# A minibinder for a Flammeovirgaceae thioredoxin domain

The starting design is a 65-residue minibinder that lays its first helix across the target, with some help from a long N-terminal loop. The target is a thioredoxin domain-containing protein from a Flammeovirgaceae bacterium, possibly one domain of a larger protein.

Target sequence: MKLLYLLLTCYMLSFTVHAQLGENTQAPNFDLMSYDRLRVQLETSQSKVTIVNFWASWCGPCIKSLDHTIIPLYNKYDRTKVNVIGISNDIKEEKWRAAIERYKIPWVNVWDEDRKLVRAYQVPAIPTYFLVNQKGIIIASNVYANQLKSAVKKALKN

Starting binder: EELPPEGLRILPSSAMGDPGDMSDENLEDFTEYVEVVIAELSPETGAEIQRQLEEYRRAHRRAKQ

A model of the two together, with the target as the first chain:
């Protein structure tokens, strides 16, 4: 009985129950191969704001947002202020790679092949954006595409 | 692993945009994505997502006419 209580207590302590992935939580990390075939993790320490972009090649609204909003933001600020990392939900690697080439996506991009990141970030739909500060903390979650520009400007003032 | 990713609950309507704007190739890629996801869901949730997918595919056919 004492041993079972200790095992249950240890099990409960190791069972990390994060609150809903909203503001003021640690952004889930990863260790994945990038489009450039480099092993990468979520790197936020060198940019005041990192945009984490969940997308897929077949997602029309995702592609529209790349062209109309995210690429312009990426070009407007230097990397010490704004960086972007793409996380693709494509089922086929070649579709993911072809879209990066076609739309000339200039930032680090990883493929969520087993959908672990979609689950860890609790992504409700795509496109979805998270703003992450230099300490790796989510400061804006589930940002809508038409609000992304103002959210980035606000985050840069802090 | 039986639990659906939270992102899938509203996927057909939120990820695709207007049916008329989707290419046939992207519709097939999206369909394949949904089928992979449905395989991980309970039968009840999977059936609902399949119904939503079929409604989207019908709307796509109508928009292309």

Nobody has measured binding here; every structure and outcome comes from a prediction model.

On the binder's helix, Asn26, Asp29, Phe30 and Tyr33 gather around the target's Trp58, while Glu32, Tyr33 and Val36 rest against the target's Ile91. Acidic binder residues pair with basic target residues: Glu25 and Asp29 with Lys95, Glu32 with Lys92, and Glu40 with Arg115 and Arg119. In the loop, the binder's Ile10 leans on the target's Ala125. Each step makes substitutions in the running best, which begins as this design.

## The first helix and its flanking loops

Do serine in place of Asp29 and isoleucine in place of Val37 make the binder–target association less stable? No, predicted stability is about the same, and neither is kept. Ser29 still meets the target's Trp58 but gives up the salt bridge to Lys95, and the binder's Glu32 comes away from Ile91. The larger Ile37 settles against the target's Arg115, which valine only grazed. The changes may offset each other, or each may matter little.

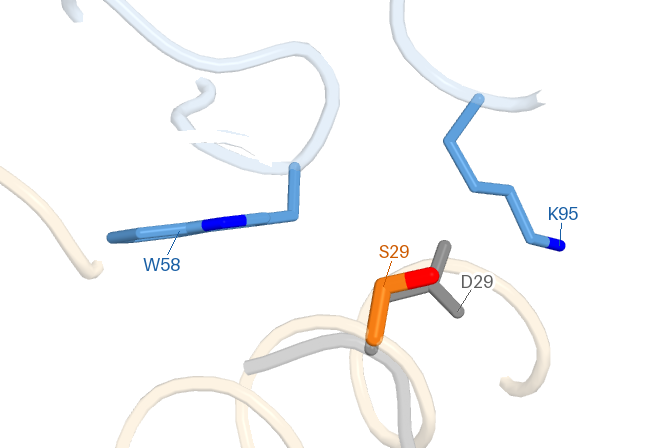
Serine in place of Asp29 beside Trp58 and Lys95, with the old side chain gray, the new one orange and target residues blue, as in all the close-ups. Dashes in these pictures mark polar contacts in a single prediction; only those that persist from model to model count as bonds in the text.

With glutamine in place of Glu6 and isoleucine in place of Ala15, is affinity lost or gained? Neither, by the prediction, so the running best stands. In the binder's loop, position 6 loses its faint contact with the target's Val123 and Pro124. Ala15 skimmed Trp58, Cys59, Pro61 and Ile126, whereas Ile15 lies against Ala125, a small nonpolar contact that brings no evident net benefit.

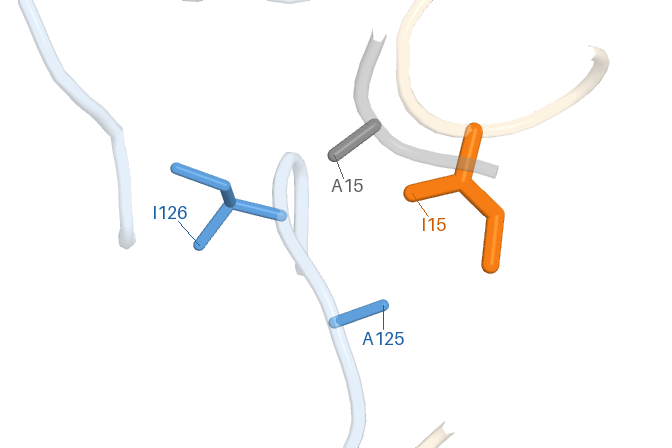
Isoleucine in place of Ala15 near the target's Ala125 and Ile126, with the old binder laid onto the new pose.

Does tryptophan in place of Pro12 bring about stronger binding? No, predicted binding matches the running best, and the substitution is set aside. Neither residue makes lasting contact with the target from this loop position. A large ring offers plenty of surface to bury, but here it finds no partner.

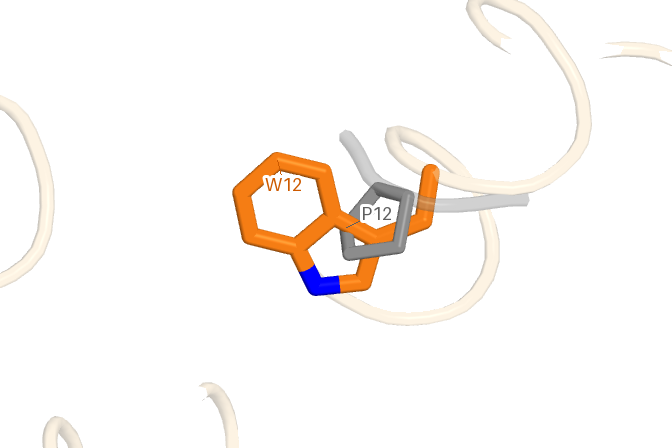
Tryptophan in place of Pro12, with no target residue close enough to be drawn.

Do glutamine in place of Phe30 and methionine in place of Glu40 destabilize the association? Yes, it is predicted to be far less stable, and both are dropped. The model can no longer place the binder reliably. Phe30 laid a hydrophobic ring against the target's Trp58, and Glu40 paired with Arg115 and Arg119. Polar glutamine and uncharged methionine are poor stand-ins for those roles, though we cannot apportion the loss.

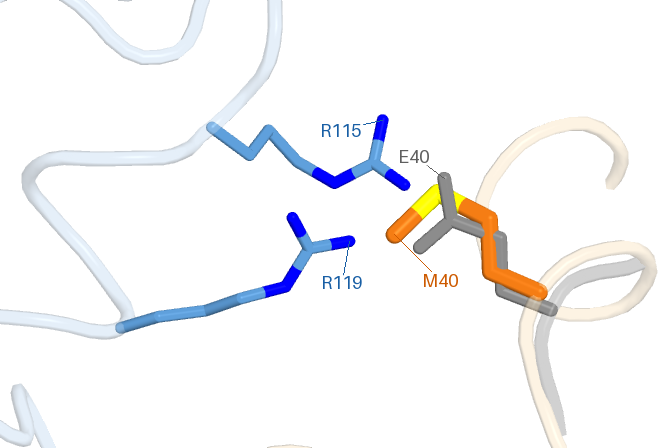
Methionine in place of Glu40 near the target's Arg115 and Arg119, with the variant laid onto the earlier pose.

Can you tell me whether tyrosine in place of Leu41 loses or gains affinity? The model shows no real change, and leucine stays. This position lies just past the binder's first helix, and neither side chain keeps in touch with the target.

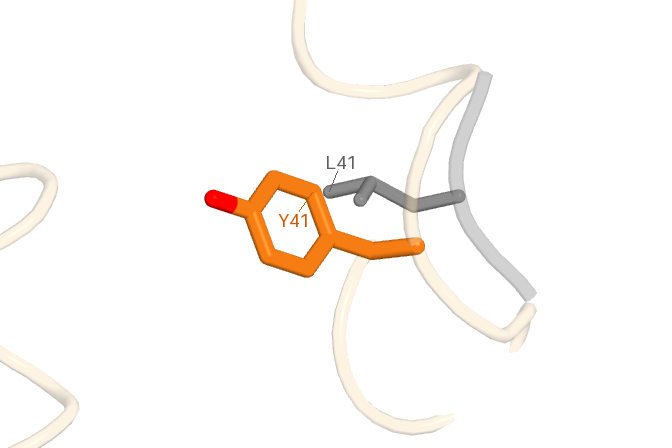
Tyrosine in place of Leu41, with no target residue near enough to appear.

Do leucine in place of Glu6 and lysine in place of Gly17 strengthen binding? No, computed binding is about level, and neither is carried forward. The binder shifts, with Leu6 only brushing the target's Val123, where glutamate brushed Pro124 as well. Gly17 lightly met Pro61, whereas Lys17 brings its positive charge near the target's Lys64. That pairing should repel, yet no net cost shows.

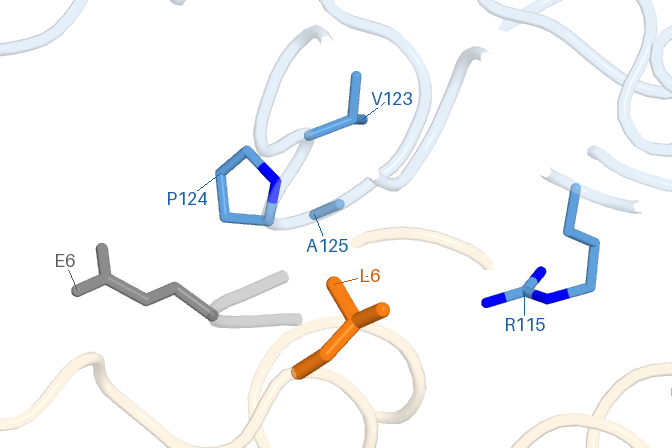
Leucine in place of Glu6 near the target's Arg115, Val123, Pro124 and Ala125, with the old binder laid onto the new pose.

## The helix face at Trp58 and Ile91

Is the association less stable with lysine in place of Phe30 and serine in place of Glu32? Yes, far less in the prediction, and the pair is discarded. No dependable arrangement of the complex emerges. Lysine replaces the ring beside the target's Trp58 with a flexible, charged chain, and serine lacks the reach and charge that Glu32 offered Ile91 and Lys92. Both large losses so far involve Phe30, which makes it a suspect, although it never changes alone.

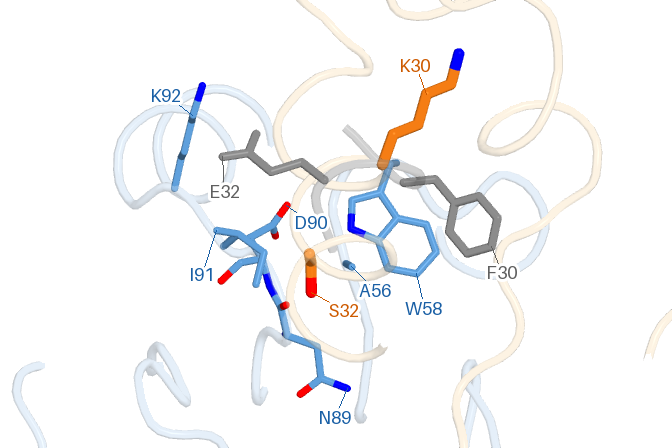
Lysine in place of Phe30 and serine in place of Glu32 near the target's Trp58, Ile91 and Lys92, with the variant laid onto the earlier pose.

Does aspartate in place of Tyr33 lose or gain affinity? It loses a great deal of predicted affinity, so tyrosine stays. The binder's position becomes uncertain, and this time a single substitution is responsible. Tyr33 spans the target's Trp58 and Ile91, and a short, charged side chain is probably unable to cover that hydrophobic patch.

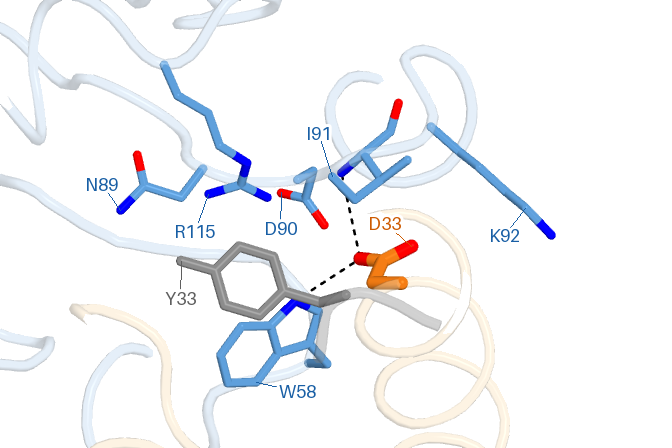
Aspartate in place of Tyr33 among the target's Trp58, Asn89, Ile91 and Arg115.

Do asparagine in place of Gly7 and leucine in place of Tyr33 give stronger binding? No, modelled binding weakens sharply, and neither is kept. Again the model cannot settle on a placement. Gly7 had only glanced off the target's Val123 and Pro124, while Tyr33 was central. Leucine's failure to substitute would suggest that hydrophobicity alone is insufficient beside Trp58 and Ile91, but replacing a flexible loop glycine may also contribute.

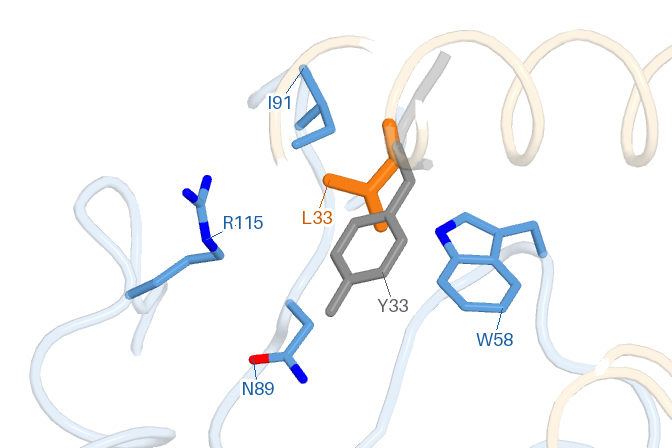
Leucine in place of Tyr33 near the target's Trp58, Asn89, Ile91 and Arg115, with the variant laid onto the earlier pose.

## The N-terminal loop

Do tryptophan in place of Pro12 and proline in place of Gly17 make the association less stable? No, it is predicted to become more stable, and this variant is now the running best. The binder shifts, and where Pro12 had no partner, Trp12 lies against the target's Trp58, Cys59 and Pro61. The binder's Leu11 and Ser13 form backbone hydrogen bonds with the backbone of Ile126, and Ser13 also bonds to the backbone of Pro127.

Pro17 itself has no regular contact here, and glycine's light touch on Pro61 is gone. Since Trp12 alone made no difference, proline may restrict the loop to a shape that lets the ring dock. Pro17 is not tested alone, so the gain belongs to the pair.

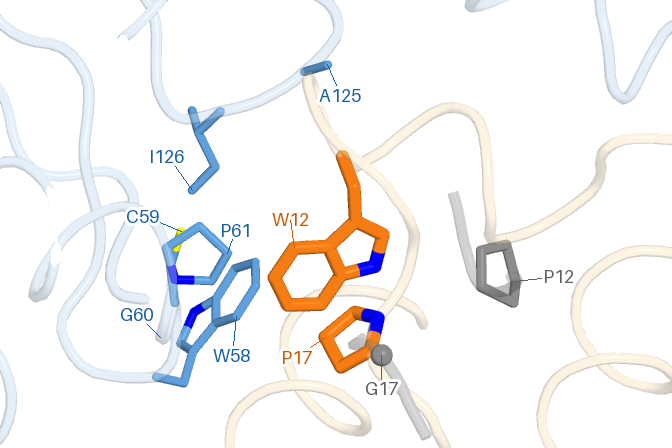
Tryptophan in place of Pro12 and proline in place of Gly17 near the target's Trp58, Cys59, Pro61 and Ile126, with the old binder laid onto the new pose.

Would you expect methionine in place of Leu3 to lose or gain affinity? It gains predicted affinity and joins the running best. The binder shifts again, but neither residue, close to its N-terminus, holds a contact with the target. The contacts do not explain this gain.

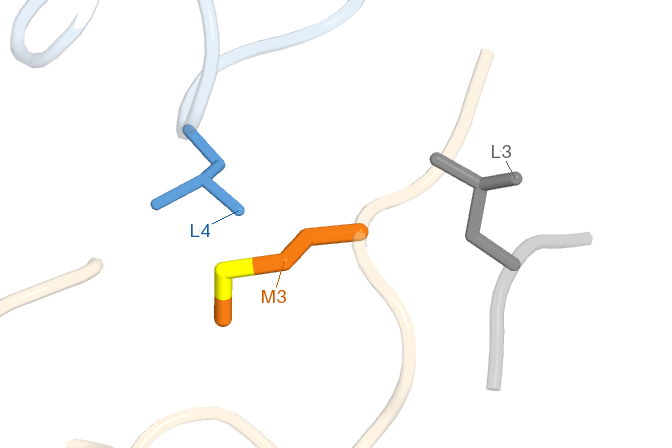
Methionine in place of Leu3 near the target's Leu4, with the old binder laid onto the new pose.

## The ends of the first helix

Do aspartate in place of Asn26 and glutamine in place of Glu40 bring about stronger binding? No, computed binding is much weaker, and both are dropped. Asp26 still meets the target's Trp58, now with a charge beside the ring. Glu40 lay against Arg115 and formed a salt bridge with it, while neutral Gln40 only grazes Arg115 and Arg119. The binder shifts, bringing its Tyr33 against Arg115. The lost charge pair is a plausible cause, consistent with the Met40 variant, but neither step isolates it.

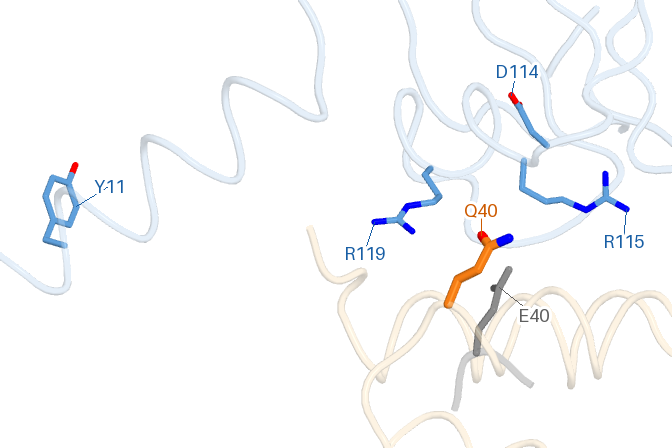
Glutamine in place of Glu40 near the target's Asp114, Arg115 and Arg119.

Do glutamate in place of Ala39 and tyrosine in place of Leu41 destabilize the association? No, predicted stability rises, and both enter the running best. Position 39 stays clear of the target, and position 41 trades a faint contact with the target's Leu8 for one with Pro124. Elsewhere, the binder's Tyr33 now rests against Asn89 and its Val37 against Arg115, so the pair may act by seating the helix more closely. Tyr41 alone was neutral in the starting design, but that different background prevents us from crediting Glu39.

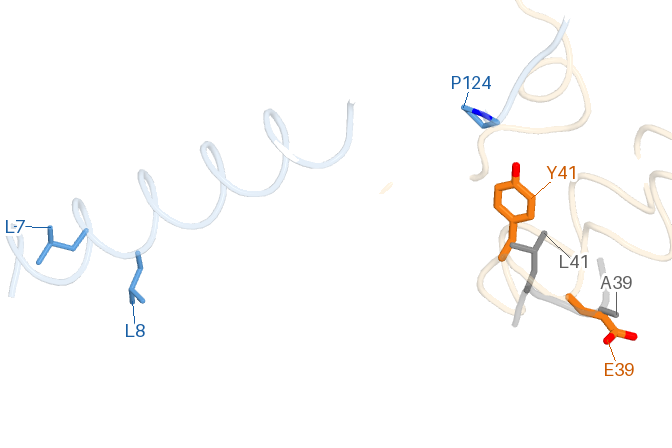
Glutamate in place of Ala39 and tyrosine in place of Leu41, with the target's Leu7, Leu8 and Pro124.

## Loop and helix around the target's central patch

Is affinity lost or gained with isoleucine in place of Leu11 and glutamine in place of Asn26? Much is lost in the prediction, and the running best is unchanged. Ile11 lacks leucine's backbone hydrogen bond to the target's Ile126, and the longer Gln26 only skims Ser57, Trp58 and Gly60, where asparagine sat snugly on Trp58. As the binder shifts, its Ile10 meets Pro124 and Ala125, but Trp12 leaves Trp58, Cys59 and Pro61. The loop appears to lose its anchoring, through either substitution or both.

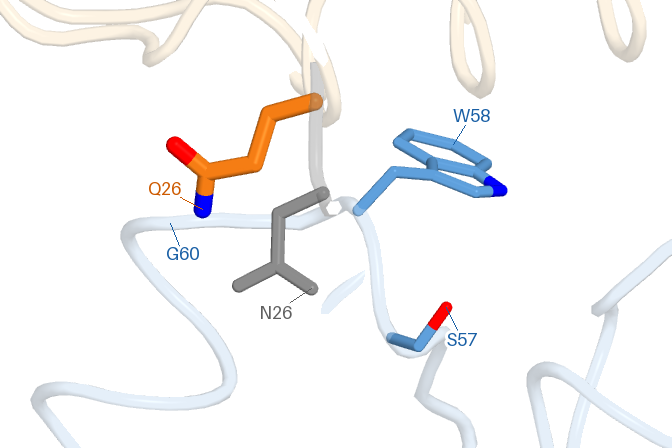
Glutamine in place of Asn26 beside the target's Ser57, Trp58 and Gly60.

Does tryptophan in place of Tyr33 strengthen binding? No, predicted binding weakens greatly, and tyrosine remains. Trp33 keeps contact with the target's Trp58 and Ile91, but loses Asn89 and the hydrogen bond to Arg115. The binder's Ser13 also comes off Ala125, while Glu40 gains a salt bridge to Arg119. Since smaller replacements also fared poorly, the site seems to favor tyrosine's particular combination of ring size and polar tip.

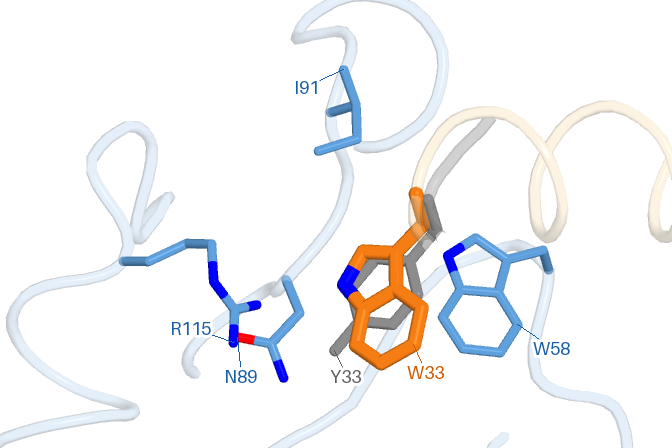
Tryptophan in place of Tyr33 among the target's Trp58, Asn89, Ile91 and Arg115.

Does phenylalanine in place of Leu11 make the association less stable? Yes, the modelled complex is far less stable, so leucine stays. The backbone hydrogen bond to the target's Ile126 disappears, and the binder's Tyr33 loses Asn89; a new salt bridge from Glu40 to Arg119 does not compensate. How can a side chain break a backbone bond? Presumably its shape changes how the loop lies, which would fit the Ile11 variant too.

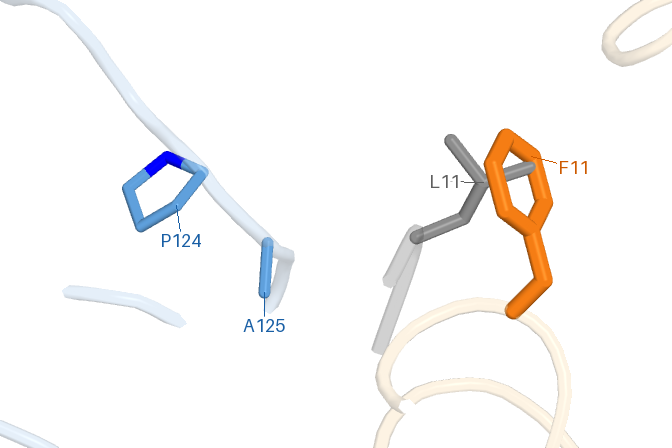
Phenylalanine in place of Leu11 near the target's Pro124 and Ala125.

What about leucine in place of Trp12 and asparagine in place of Tyr33: is affinity lost or gained? Predicted affinity falls steeply, and both are rejected. The model has no trustworthy placement for this binder. Both rings flanked the target's Trp58, with Trp12 extending to Cys59 and Pro61, and Tyr33 to Asn89, Ile91 and Arg115. Changing Tyr33 can be very costly by itself, so we learn little about Leu12.

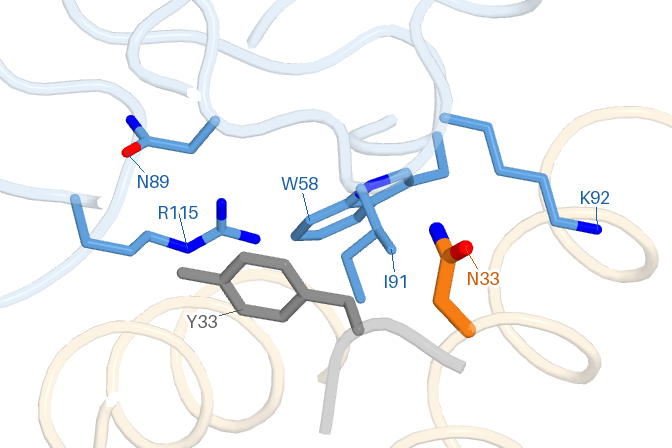
Asparagine in place of Tyr33 near the target's Trp58, Asn89, Ile91 and Arg115.

Do aspartate in place of Leu11 and proline in place of Trp12 bring about stronger binding? No, computed binding is far weaker, and neither is kept. The binder adopts a different pose. Asp11 just brushes the target's Ala125, without the backbone bond to Ile126, and Pro12 grazes Ile126 instead of covering Trp58, Cys59 and Pro61. Either loss could account for the result.

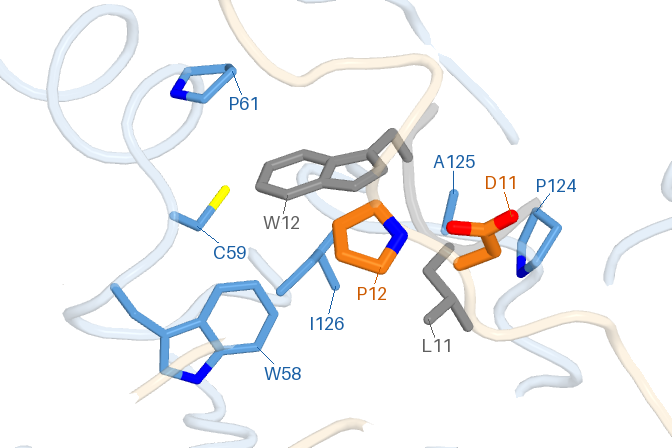
Aspartate in place of Leu11 and proline in place of Trp12 near the target's Trp58, Cys59, Pro61, Ala125 and Ile126.

Do glutamine in place of Glu25 and tyrosine in place of Glu32 destabilize the association? No, predicted stability is about the same, and the running best stands. Both salt bridges go: Gln25 only brushes the target's Lys95, while Tyr32 lies against Lys92 and adds contact with Ile91. The ring may repay the lost charges, or these salt bridges may contribute little.

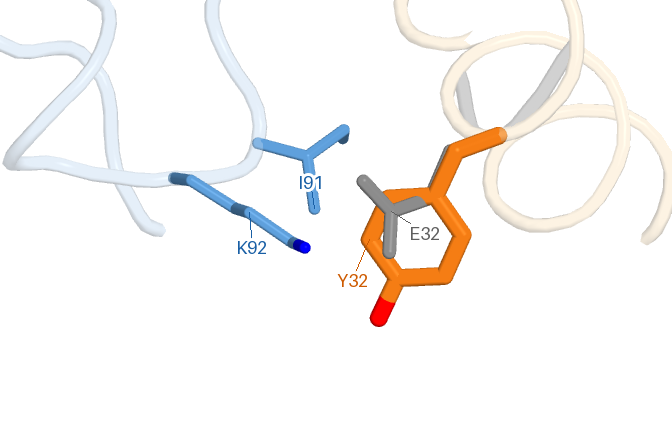
Tyrosine in place of Glu32 beside the target's Ile91 and Lys92.

## What the target wants from a binder

The overall best design carries Met3, Trp12, Pro17, Glu39 and Tyr41. It is predicted to bind far better than the starting design, with a confidently modelled interface.

Final binder: EEMPPEGLRILWSSAMPDPGDMSDENLEDFTEYVEVVIEEYSPETGAEIQRQLEEYRRAHRRAKQ

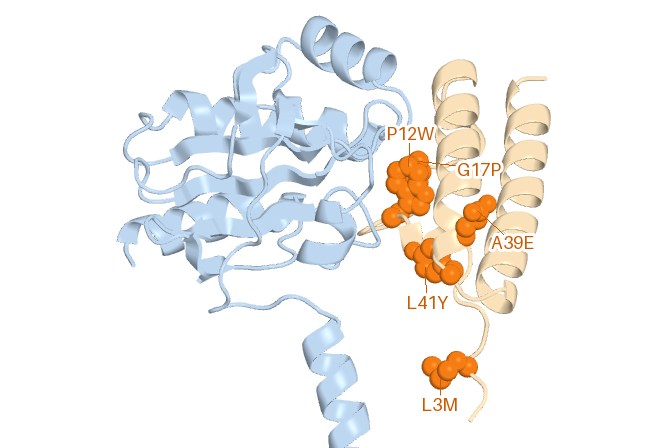
The final complex, with the target pale blue, the binder pale orange and side chains that differ from the start shown as orange spheres.

The predictions favor a binder that holds the target's Trp58 with both helix and loop. On the helix, the clearest preference is tyrosine at position 33, its ring across Trp58 and Ile91 and its hydroxyl available to Arg115. Aromatic Phe30, neutral Asn26 and acidic Glu40, paired with Arg115, also look worth keeping, though each was changed only alongside another residue. Val36 and Val37 supply small hydrophobic contacts to Ile91 and Arg115.

In the loop, the predictions favor Trp12 together with Pro17, which in the final model also rests on the target's Pro61. They favor leucine at position 11, where every replacement lost the backbone bond to Ile126, while Ser13 bonds to the backbone of Ile126 and Pro127 and lies against Ala125 and Tyr144. Met3 and the Glu39–Tyr41 pair help without any clear direct contribution.

The acids facing the target's Lys92 and Lys95 appear more negotiable. What the predictions warn against is resizing Tyr33, disturbing the loop's backbone pairing and, less certainly, putting a polar residue at position 30 or removing the charge at position 40.